The target is a Zn-ribbon domain-containing OB-fold protein from Chloroflexota, and the binder is a 67-residue minibinder.

Target sequence: MATSNEFTVGAFQGFIDQRKLVGSRCGQCGALFVPPRALCHKCQGTQMNLEELSGRGTLAGFTSISIVPSAMAQEGYGRDKPYLTGVVALAEGPHIAARLADMDASKPQEVKIGTSLQAAFQDTEHEGQRRVVLTFGPAAQRKSRR
Starting binder sequence: QEVKFYFDNMTLEQILELIDSMPAMPPEEAPFMVDFIKHALRQLGYSEEEVEKVVEMIREKYPEYFQ

Co-folded model of the target and the binder:
Amino acid sequence: MATSNEFTVGAFQGFIDQRKLVGSRCGQCGALFVPPRALCHKCQGTQMNLEELSGRGTLAGFTSISIVPSAMAQEGYGRDKPYLTGVVALAEGPHIAARLADMDASKPQEVKIGTSLQAAFQDTEHEGQRRVVLTFGPAAQRKSRR
Amino acid sequence: QEVKFYFDNMTLEQILELIDSMPAMPPEEAPFMVDFIKHALRQLGYSEEEVEKVVEMIREKYPEYFQ
Repeated sequence: MATSNEFTVGAFQGFIDQRKLVGSRCGQCGALFVPPRALCHKCQGTQMNLEELSGRGTLAGFTSISIVPSAMAQEGYGRDKPYLTGVVALAEGPHIAARLADMDASKPQEVKIGTSLQAAFQDTEHEGQRRVVLTFGPAAQRKSRR
Repeated sequence: QEVKFYFDNMTLEQILELIDSMPAMPPEEAPFMVDFIKHALRQLGYSEEEVEKVVEMIREKYPEYFQ
């Protein structure tokens, strides 16, 4: 019971709130999963160990968005401040979805697939509640302050 | 406004990883990642019917992240 609590969506959000990117690694076959899983989808093993990840990765895909839902407009995104949502190939292997930061969303043709990225954790407010959002941005523009 | 998707080849396994990782992003961004996933599945040759079954699976898996 207690060990399964660490392999939930809620636990993953809790790690993000602590400014940690955490996955699970299968002790049997070595496969890594993000968010953490209690069952290995590659070998069906159950010996899953939590592992804090480096936050390093490369840009595998993206799209630029300038017409946004009202919730995102409340964060200031829109035609004057588009944003990028993307796919990050983590250095440890898995591909994950994440918000991208510190890239010029108005010039998507200048955003390069394969750019080195580093995770950061952004304090935001959503519907009156504070939350931490995982973002990835160019590693050359980021200095970790964990 | 034209929406473009920029990526190099993705495998089905990588697309499934994306689906599982959607809780890493704010729920309001989910529709845009769903659109990315739909495009990636079409690039792999899945039919529109198969793509929509995947979308339904995502909505069932994460109902609080989509309307």

Every structure and every verdict on binding below is computed from models; nothing has been measured in a laboratory.

Problem: The first step makes one mutation in the starting design, Glu29Gly. Glu29 sits on the binder's second helix, where it lies against the target's Met72, Tyr83 and Arg99 and forms a salt bridge with Arg99. What happens when the whole side chain goes?

Solution: Predicted binding is unchanged, and the starting design remains the best design so far. Gly29 keeps only a slight contact with the target's Tyr83. Meanwhile the binder's first loop shifts its contacts, with Glu2 gaining a backbone hydrogen bond to the target's Ser66. These gains may offset the lost salt bridge, though the contacts cannot prove it.

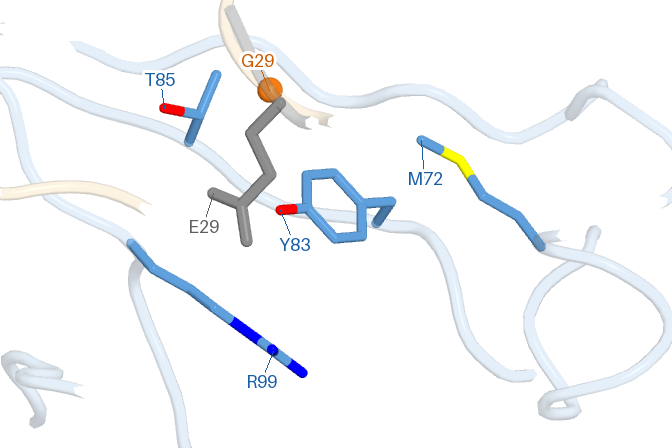
Glu29Gly near the target's Met72, Tyr83, Thr85 and Arg99, with the old side chain in gray, the new one in orange and the target in blue. These views use one predicted model apiece and draw its polar contacts as dashes; the text follows the consensus of the predictions, so the two can differ.

Problem: This step brings four mutations to the starting design: Leu18Tyr, Pro23Trp, Ala24Val and Pro27Trp. On the binder's first helix, Leu18 rests on the target's Val87, His95 and Ile96, Pro23 on Val9, and Ala24 on Phe12. Pro27, at the second helix, only grazes Arg131. Does more bulk mean more grip?

Solution: The variant ranks far worse, so none of the four is kept. Trp23 does spread over the target's Val9, Phe12 and Pro35, and Val24 adds Ala97. But Tyr18 loses His95 and Ile96, Trp27 finds no lasting partner, and the binder's Pro26 lets go of Arg131 and Val133. The added bulk probably disturbs neighboring contacts, though the step cannot say which mutation matters most.

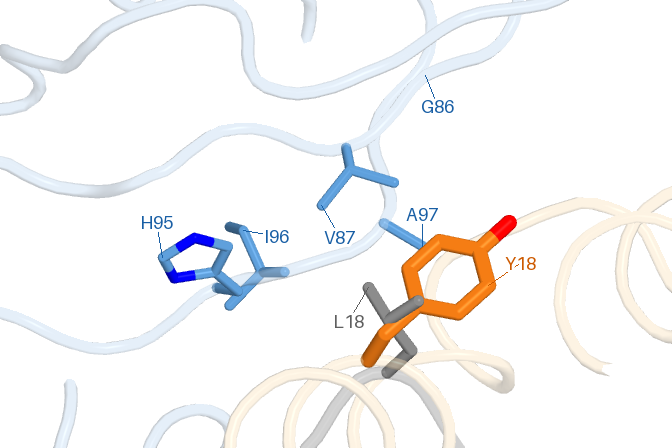
Leu18Tyr beside the target's Gly86, Val87, His95, Ile96 and Ala97.

Problem: Glu13Val is tried alone on the starting design. Glu13, on the first helix, has only a marginal contact with the target's Lys42. Is its charge worth keeping?

Solution: Predicted affinity stays about the same, and the best design so far keeps Glu13. Val13 makes no lasting contact with the target. A likely reason is that the original contact was too slight for its loss to count.

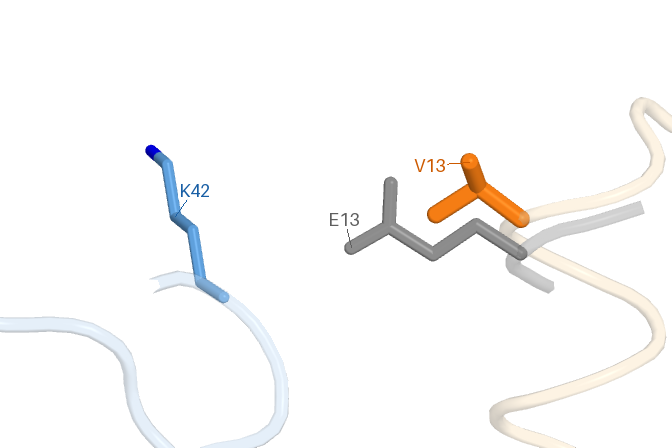
Glu13Val near the target's Lys42.

Problem: Four mutations go into the starting design together: Lys4Asn, Leu18Trp, Ser21Trp and Pro26Glu. Lys4, in the first loop, makes a backbone hydrogen bond to the target's Thr63. Leu18 covers Val87, His95 and Ile96. Ser21, also on the first helix, touches Ile96, and its side chain hydrogen-bonds to the backbone of Ala97. Pro26, in the loop between helices, rests on Arg131 and Val133. Can this surface take two tryptophans and a new acid?

Solution: This combination is predicted to diminish binding severely, and the starting design stays in place. The model cannot settle the variant against the target, so there are no new contacts to read. Tryptophan is much larger than serine or leucine, so crowding is a reasonable suspicion, but the blame cannot be divided among the four.

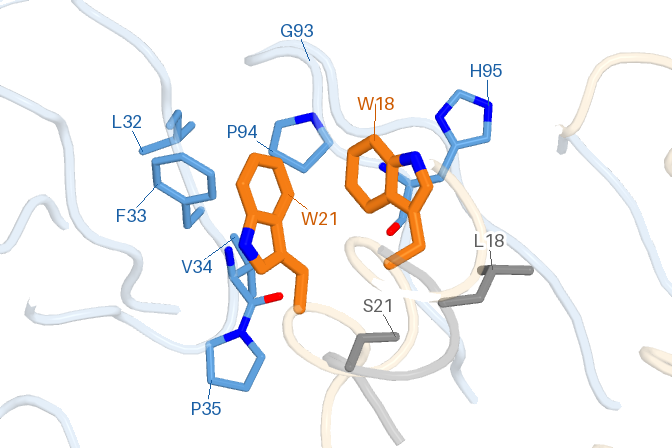
Leu18Trp and Ser21Trp, with the variant laid onto the earlier design's pose, near the target's Leu32, Phe33, Val34, Pro35, Gly93, Pro94 and His95.

Problem: Next come Phe7Tyr, Glu17Gln, Phe32Ile and Phe36Ala, again on the starting design. Phe7, in the first loop, grazes the target's Ala60, Gly61 and Ile113. Glu17, on the first helix, uses its side chain to hydrogen-bond to the backbone of His95. On the second helix, Phe32 covers Ile65, Pro69, Met72 and Tyr83, while Phe36 covers Gly61, Phe62 and Val87. Can Tyr7 make up for two lost aromatic rings?

Solution: Predicted binding is reduced, and the mutations are dropped. Tyr7 does reach the target's Gly61, Phe62 and Val87 and hydrogen-bonds to Thr63, while Gln17 keeps its bond to His95. Against that, Ile32 loses Met72, and Ala36 merely brushes Thr63. The smaller side chains at 32 and 36 probably give up useful nonpolar contact, but the four changes are not separated.

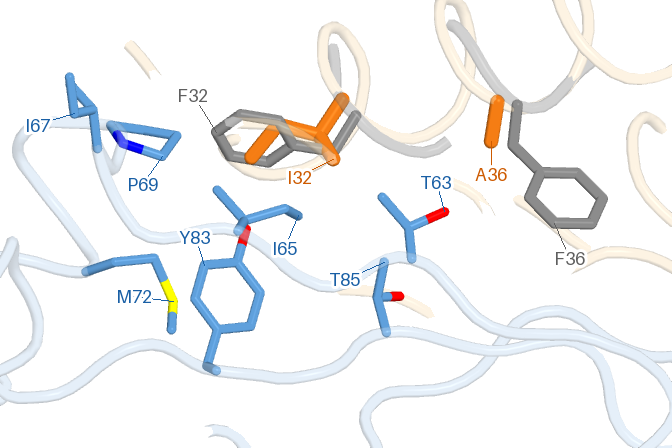
Phe32Ile and Phe36Ala near the target's Thr63, Ile65, Ile67, Pro69, Met72, Tyr83 and Thr85.

Problem: Two mutations are paired on the starting design, Gln14Met and Glu29Arg. Gln14, on the first helix, lies against the target's His95; Glu29 has its salt bridge with Arg99. What does reversing the charge at position 29 do?

Solution: The pair ranks far worse than the best design so far, which is left as it was. No trustworthy placement emerges, so the new contacts are unknown. Arg29 would bring positive charge toward the target's positive Arg99, a plausible cause of trouble, although Gln14Met may contribute.

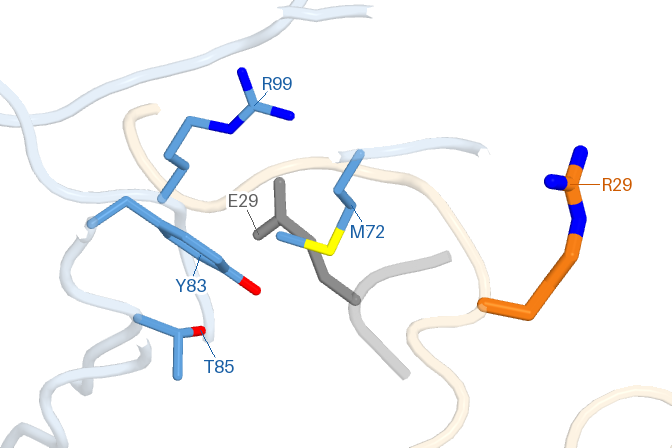
Glu29Arg, with the variant laid onto the earlier design's pose, near the target's Met72, Tyr83, Thr85 and Arg99.

Problem: Phe7Trp and Glu17Gln are now made in the starting design. Phe7 has its light contact with the target's Ala60, Gly61 and Ile113, and Glu17 its side-chain hydrogen bond to the backbone of His95. Does a larger ring, or a neutral side chain, help here?

Solution: Predicted affinity decreases, and neither mutation is carried forward. Trp7 touches the same three residues just as lightly. Gln17 keeps the bond to His95 and adds contact with Pro94. On the second helix, though, the binder's Glu29 and Phe32 both lose Met72. The contacts at the mutated positions do not explain the result.

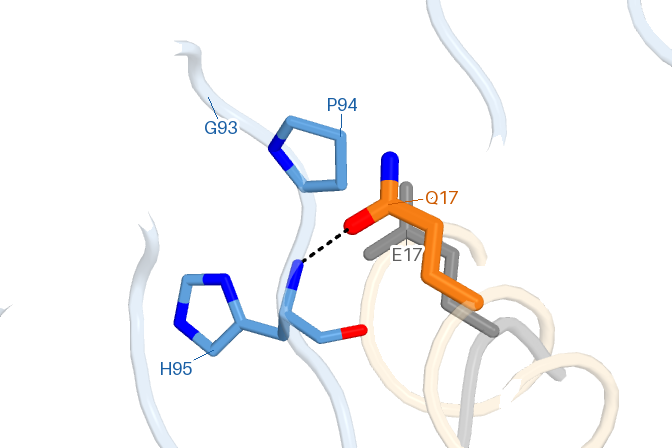
Glu17Gln near the target's Gly93, Pro94 and His95.

Problem: The starting design next receives Lys4Leu, Glu13Tyr, Glu28Phe and Tyr65His. Lys4 has its backbone bond to the target's Thr63, and Glu13 its faint contact with Lys42. Glu28, on the second helix, touches Met72 and forms a salt bridge with Arg131, but also sits close to the like-charged Glu75. Tyr65, near the binder's end, skims Val9 and Gln13. Is a greasy ring at 28 a fair trade for the acid?

Solution: The variant ranks worse, and the starting design still leads. Phe28 gains the target's Pro69 and Ala71 and keeps Met72, yet the salt bridge is gone. Leu4 retains the backbone bond, while Tyr13 and His65 hold nothing firmly. Losing the charge pairing may outweigh the added nonpolar contact, with the usual caution about grouped mutations.

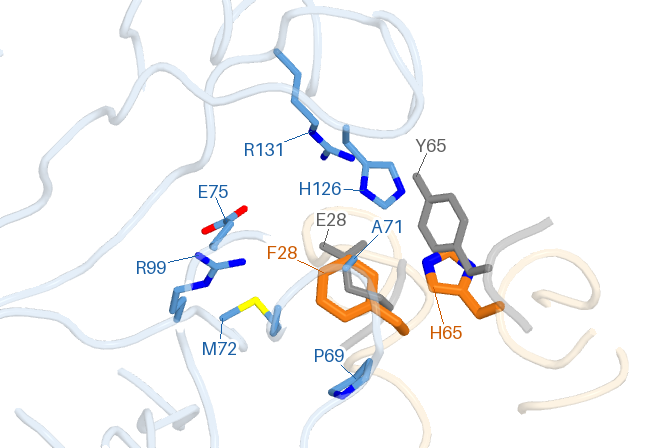
Glu28Phe and Tyr65His near the target's Pro69, Ala71, Met72, Glu75, Arg99, His126 and Arg131.

Problem: Leu18Val and Ala24Gly both trim the first helix of the starting design. Leu18 covers the target's Val87, His95 and Ile96; Ala24 meets Phe12. Can less side chain be better?

Solution: Yes, in the model: predicted binding is improved, and both mutations are carried forward. Val18 keeps Val87 and His95 but gives up Ile96, and Gly24 only skims Phe12 and Ile16. Since the contacts shrink rather than grow, they do not account for the gain. A looser, less crowded fit is one possibility, and the two mutations cannot be credited separately.

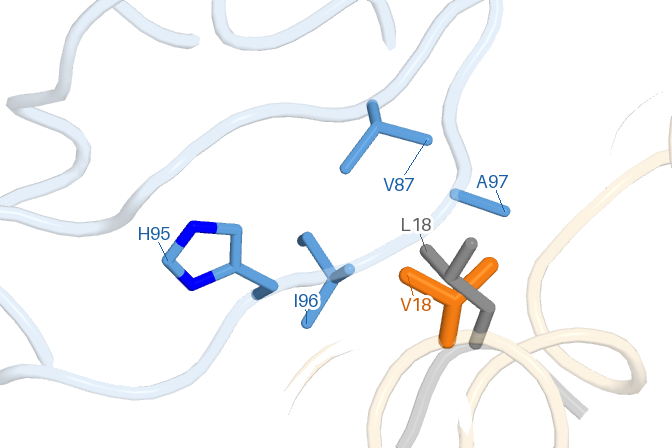
Leu18Val near the target's Val87, His95, Ile96 and Ala97.

Problem: On the new best design so far, Ser21Leu is tested alone. Ser21 touches the target's Ile96, and its side chain hydrogen-bonds to the backbone of Ala97. Would a larger, nonpolar side chain suit this spot?

Solution: The mutation is predicted to diminish binding sharply, so Ser21 stays. The model offers no dependable position for Leu21. Leucine is bulkier and cannot make serine's side-chain hydrogen bond, and either difference could be responsible.

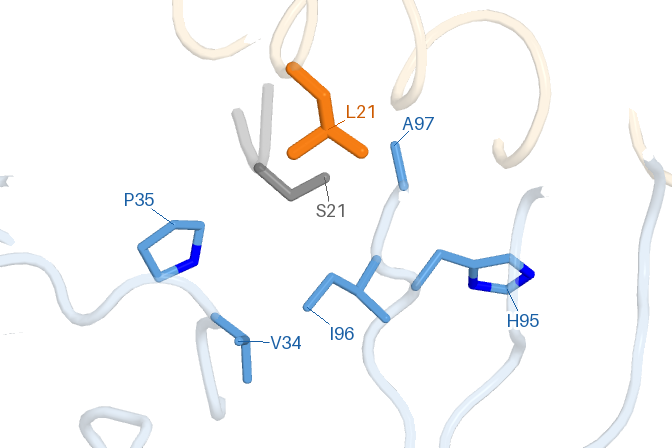
Ser21Leu near the target's Val34, Pro35, His95, Ile96 and Ala97.

Problem: Glu29Asp is made alone in the best design so far. Here Glu29 contacts the target's Tyr83 and Arg99, with a hydrogen bond to the first and a salt bridge to the second. Does shortening the acid weaken its hold?

Solution: Predicted affinity increases by a large margin, and Asp29 joins the best design so far. It keeps both the hydrogen bond to Tyr83 and the salt bridge with Arg99, and adds contact and a hydrogen bond with Thr85. The binder's Pro26 also gains Arg99. The shorter acid probably suits this polar site better while preserving the charge.

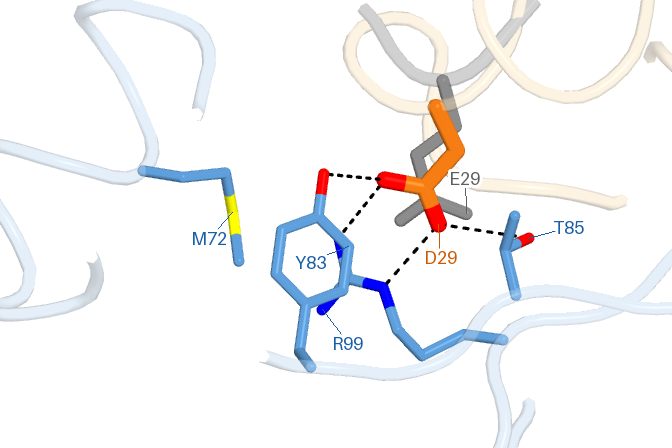
Glu29Asp near the target's Met72, Tyr83, Thr85 and Arg99.

Problem: Four mutations are added to the best design so far: Val3Leu, Asp8Lys, Gln14Glu and Pro23Ala. In the first loop, Val3 lightly meets the target's Thr63 and Ser64, and Asp8 grazes Ala60 and Ile113. On the first helix, Gln14 lies on His95 and Pro23 on Val9. Do these scattered changes add up?

Solution: The set is predicted to boost binding, and all four mutations are kept. Lys8 now rests more firmly on Ile113, while Leu3, Glu14 and Ala23 hold the same partners as before. Elsewhere, the side chain of the binder's Gln1 gains a hydrogen bond to the backbone of Ile67. Those two gains may help, but no single mutation can claim the result.

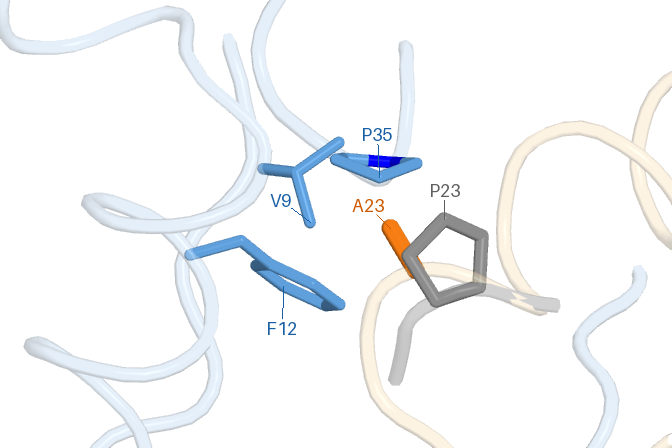
Pro23Ala near the target's Val9, Phe12 and Pro35.

Problem: Glu28Val and Phe32Glu change two neighbors on the second helix of the best design so far. Glu28 now forms salt bridges with both Arg99 and Arg131 of the target and touches Pro69 and Met72. Phe32 covers Ile65 and Pro69. What if the charge moves from 28 to 32?

Solution: Predicted binding is strongly reduced, and both original residues stay. Val28 keeps only Met72. Glu32 gains a hydrogen bond to Tyr83 and still touches Ile65, but loses Pro69. The probable cost is twofold: two salt bridges vanish, and a charge enters a largely nonpolar site. The step does not weigh one against the other.

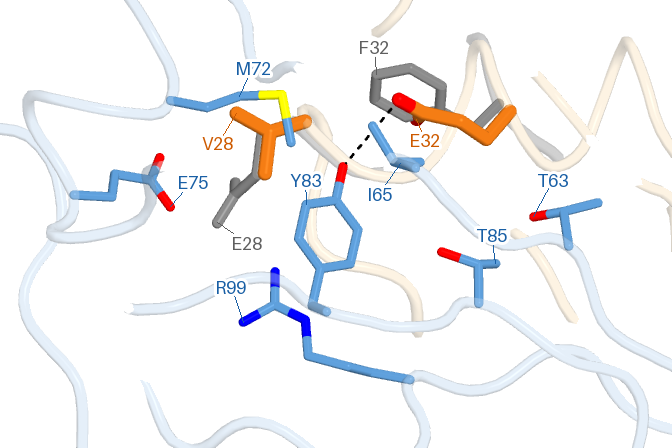
Glu28Val and Phe32Glu near the target's Thr63, Ile65, Met72, Glu75, Tyr83, Thr85 and Arg99.

Problem: Glu14Lys reverses a charge on the first helix of the best design so far. Glu14 lies against the target's His95. Does the sign matter here?

Solution: The variant ranks about the same, so Glu14 remains. Lys14 still touches His95, and its side chain adds a hydrogen bond to the backbone of Gly93. That extra bond brings no predicted gain, which suggests that this position is tolerant of either charge.

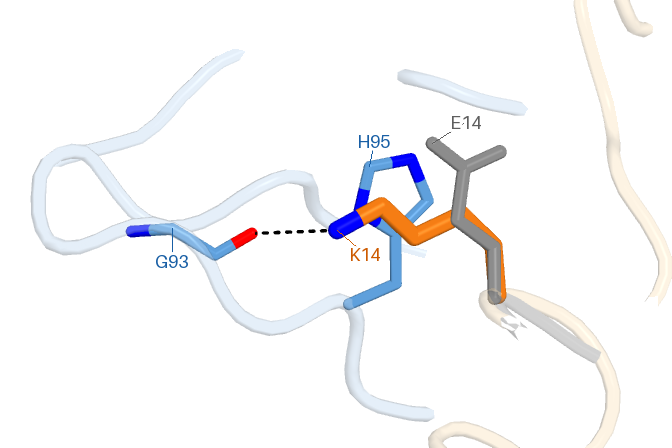
Glu14Lys near the target's Gly93 and His95.

Problem: The best design so far takes on Leu3Val, Tyr6Phe, Glu13Asp and Glu17Pro. Leu3 lightly meets the target's Thr63 and Ser64. Tyr6, in the first loop, covers Phe62 and Pro108 and shares a backbone-to-backbone hydrogen bond with Phe62. Glu13 now has a salt bridge with Lys42, and Glu17 touches Pro94 while its side chain bonds to the backbone of His95. Which of these ties can be spared?

Solution: Predicted binding is reduced, and none of the four is adopted. Phe6 keeps its contacts and adds Gln109, but Asp13 loses Lys42, and Pro17 only skims Val34 and His95. Proline's side chain cannot replace glutamate's hydrogen bond, a likely part of the loss, though not one this step isolates.

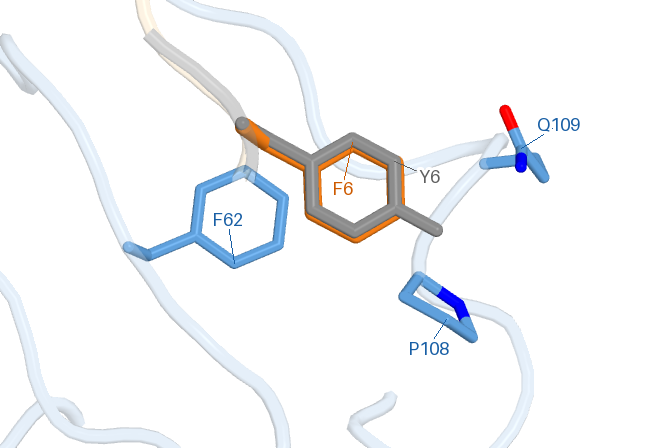
Tyr6Phe near the target's Phe62, Pro108 and Gln109.

Problem: Gln1Leu and Lys4Asp alter the first loop of the best design so far. The side chain of Gln1 hydrogen-bonds to the backbone of the target's Ser66 and Ile67 and also rests on Ile67. Lys4 makes its backbone bond to Thr63. Is nonpolar contact with Ile67 enough?

Solution: The pair ranks worse, and Gln1 and Lys4 stay. Leu1 still rests on Ile67 but makes neither hydrogen bond, as expected of a nonpolar side chain. Asp4 keeps the backbone bond to Thr63. The lost bonds at position 1 are the visible difference, although the charge reversal at position 4 could matter too.

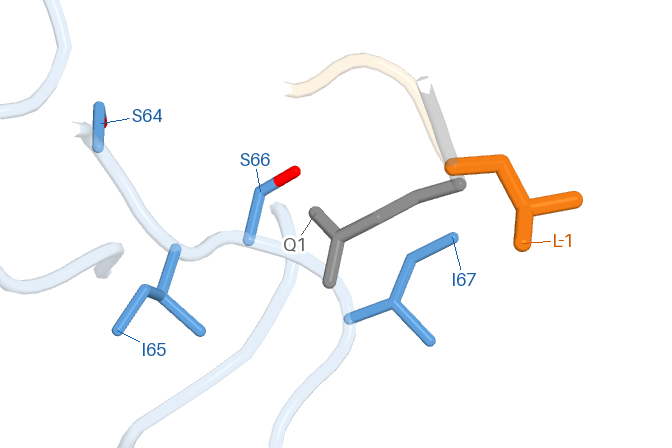
Gln1Leu near the target's Ser64, Ile65, Ser66 and Ile67.

Problem: Gln1Leu returns in the best design so far, now with Glu17Asp, Glu28Gln and Met33Arg. Gln1 and Glu17 have their side-chain bonds to the target's backbone, and Glu28 its salt bridges with Arg99 and Arg131. Met33, on the second helix, covers Gly86, Val87 and Ala97. How much can change at once?

Solution: Predicted affinity decreases greatly, and the best design so far is unaltered. Leu1 again keeps only Ile67, Asp17 just skims Pro94 and His95, and Gln28 has no salt bridge, though it gains a backbone hydrogen bond to Tyr83. Arg33 finds no lasting contact. A charged side chain is a poor match for Met33's nonpolar surroundings, but the other losses may weigh as much.

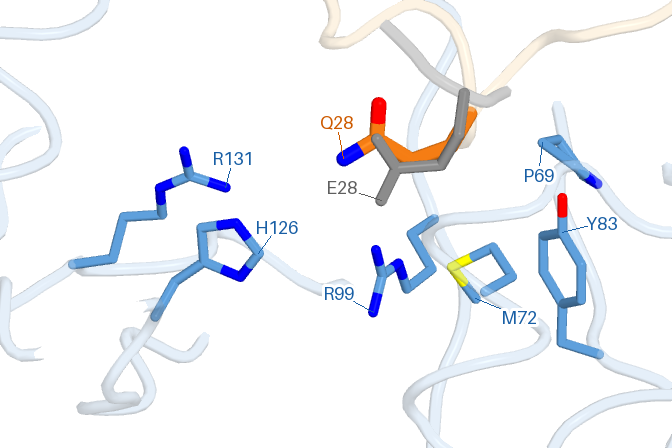
Glu28Gln near the target's Pro69, Met72, Tyr83, Arg99, His126 and Arg131.

The overall best is the design carrying Val3Leu, Asp8Lys, Gln14Glu, Leu18Val, Pro23Ala, Ala24Gly and Glu29Asp, and its predicted binding is far better than that of the start.

Final binder sequence: QELKFYFKNMTLEEILEVIDSMAGMPPEDAPFMVDFIKHALRQLGYSEEEVEKVVEMIREKYPEYFQ

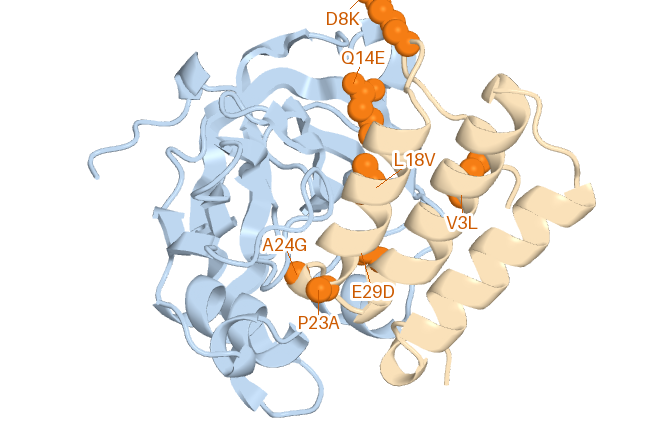
The whole final complex, with the target in pale blue, the binder in pale orange and the side chains that differ from the start as orange spheres.

What does this target want from a binder? The predictions favor a small, polar serine at position 21, against the target's Ile96 and Ala97; leucine alone is costly there. They favor a short acid at 29, facing Tyr83, Thr85 and Arg99: aspartate alone brings a large gain, glycine alone no change from glutamate, and arginine appears only in a failing pair.

Other lessons rest on grouped mutations and are less certain. Glutamate at 28 suits the target's Arg99 and Arg131, and every replacement tried sits in a losing set. Nonpolar side chains seem right at 32, 33 and 36, as do side chains able to hydrogen-bond at 1 and 17, though glutamine at 17 keeps its bond in sets that still lose. Valine at 18 belongs to a winning pair, while tyrosine and tryptophan there belong to losing sets. Positions 13 and 14 look forgiving, since Glu13Val and Glu14Lys each leave the prediction unchanged. What the predictions advise against is bulk at 21 and, more tentatively, bulk at 18, positive charge at 29 or 33, and loss of the acid at 28.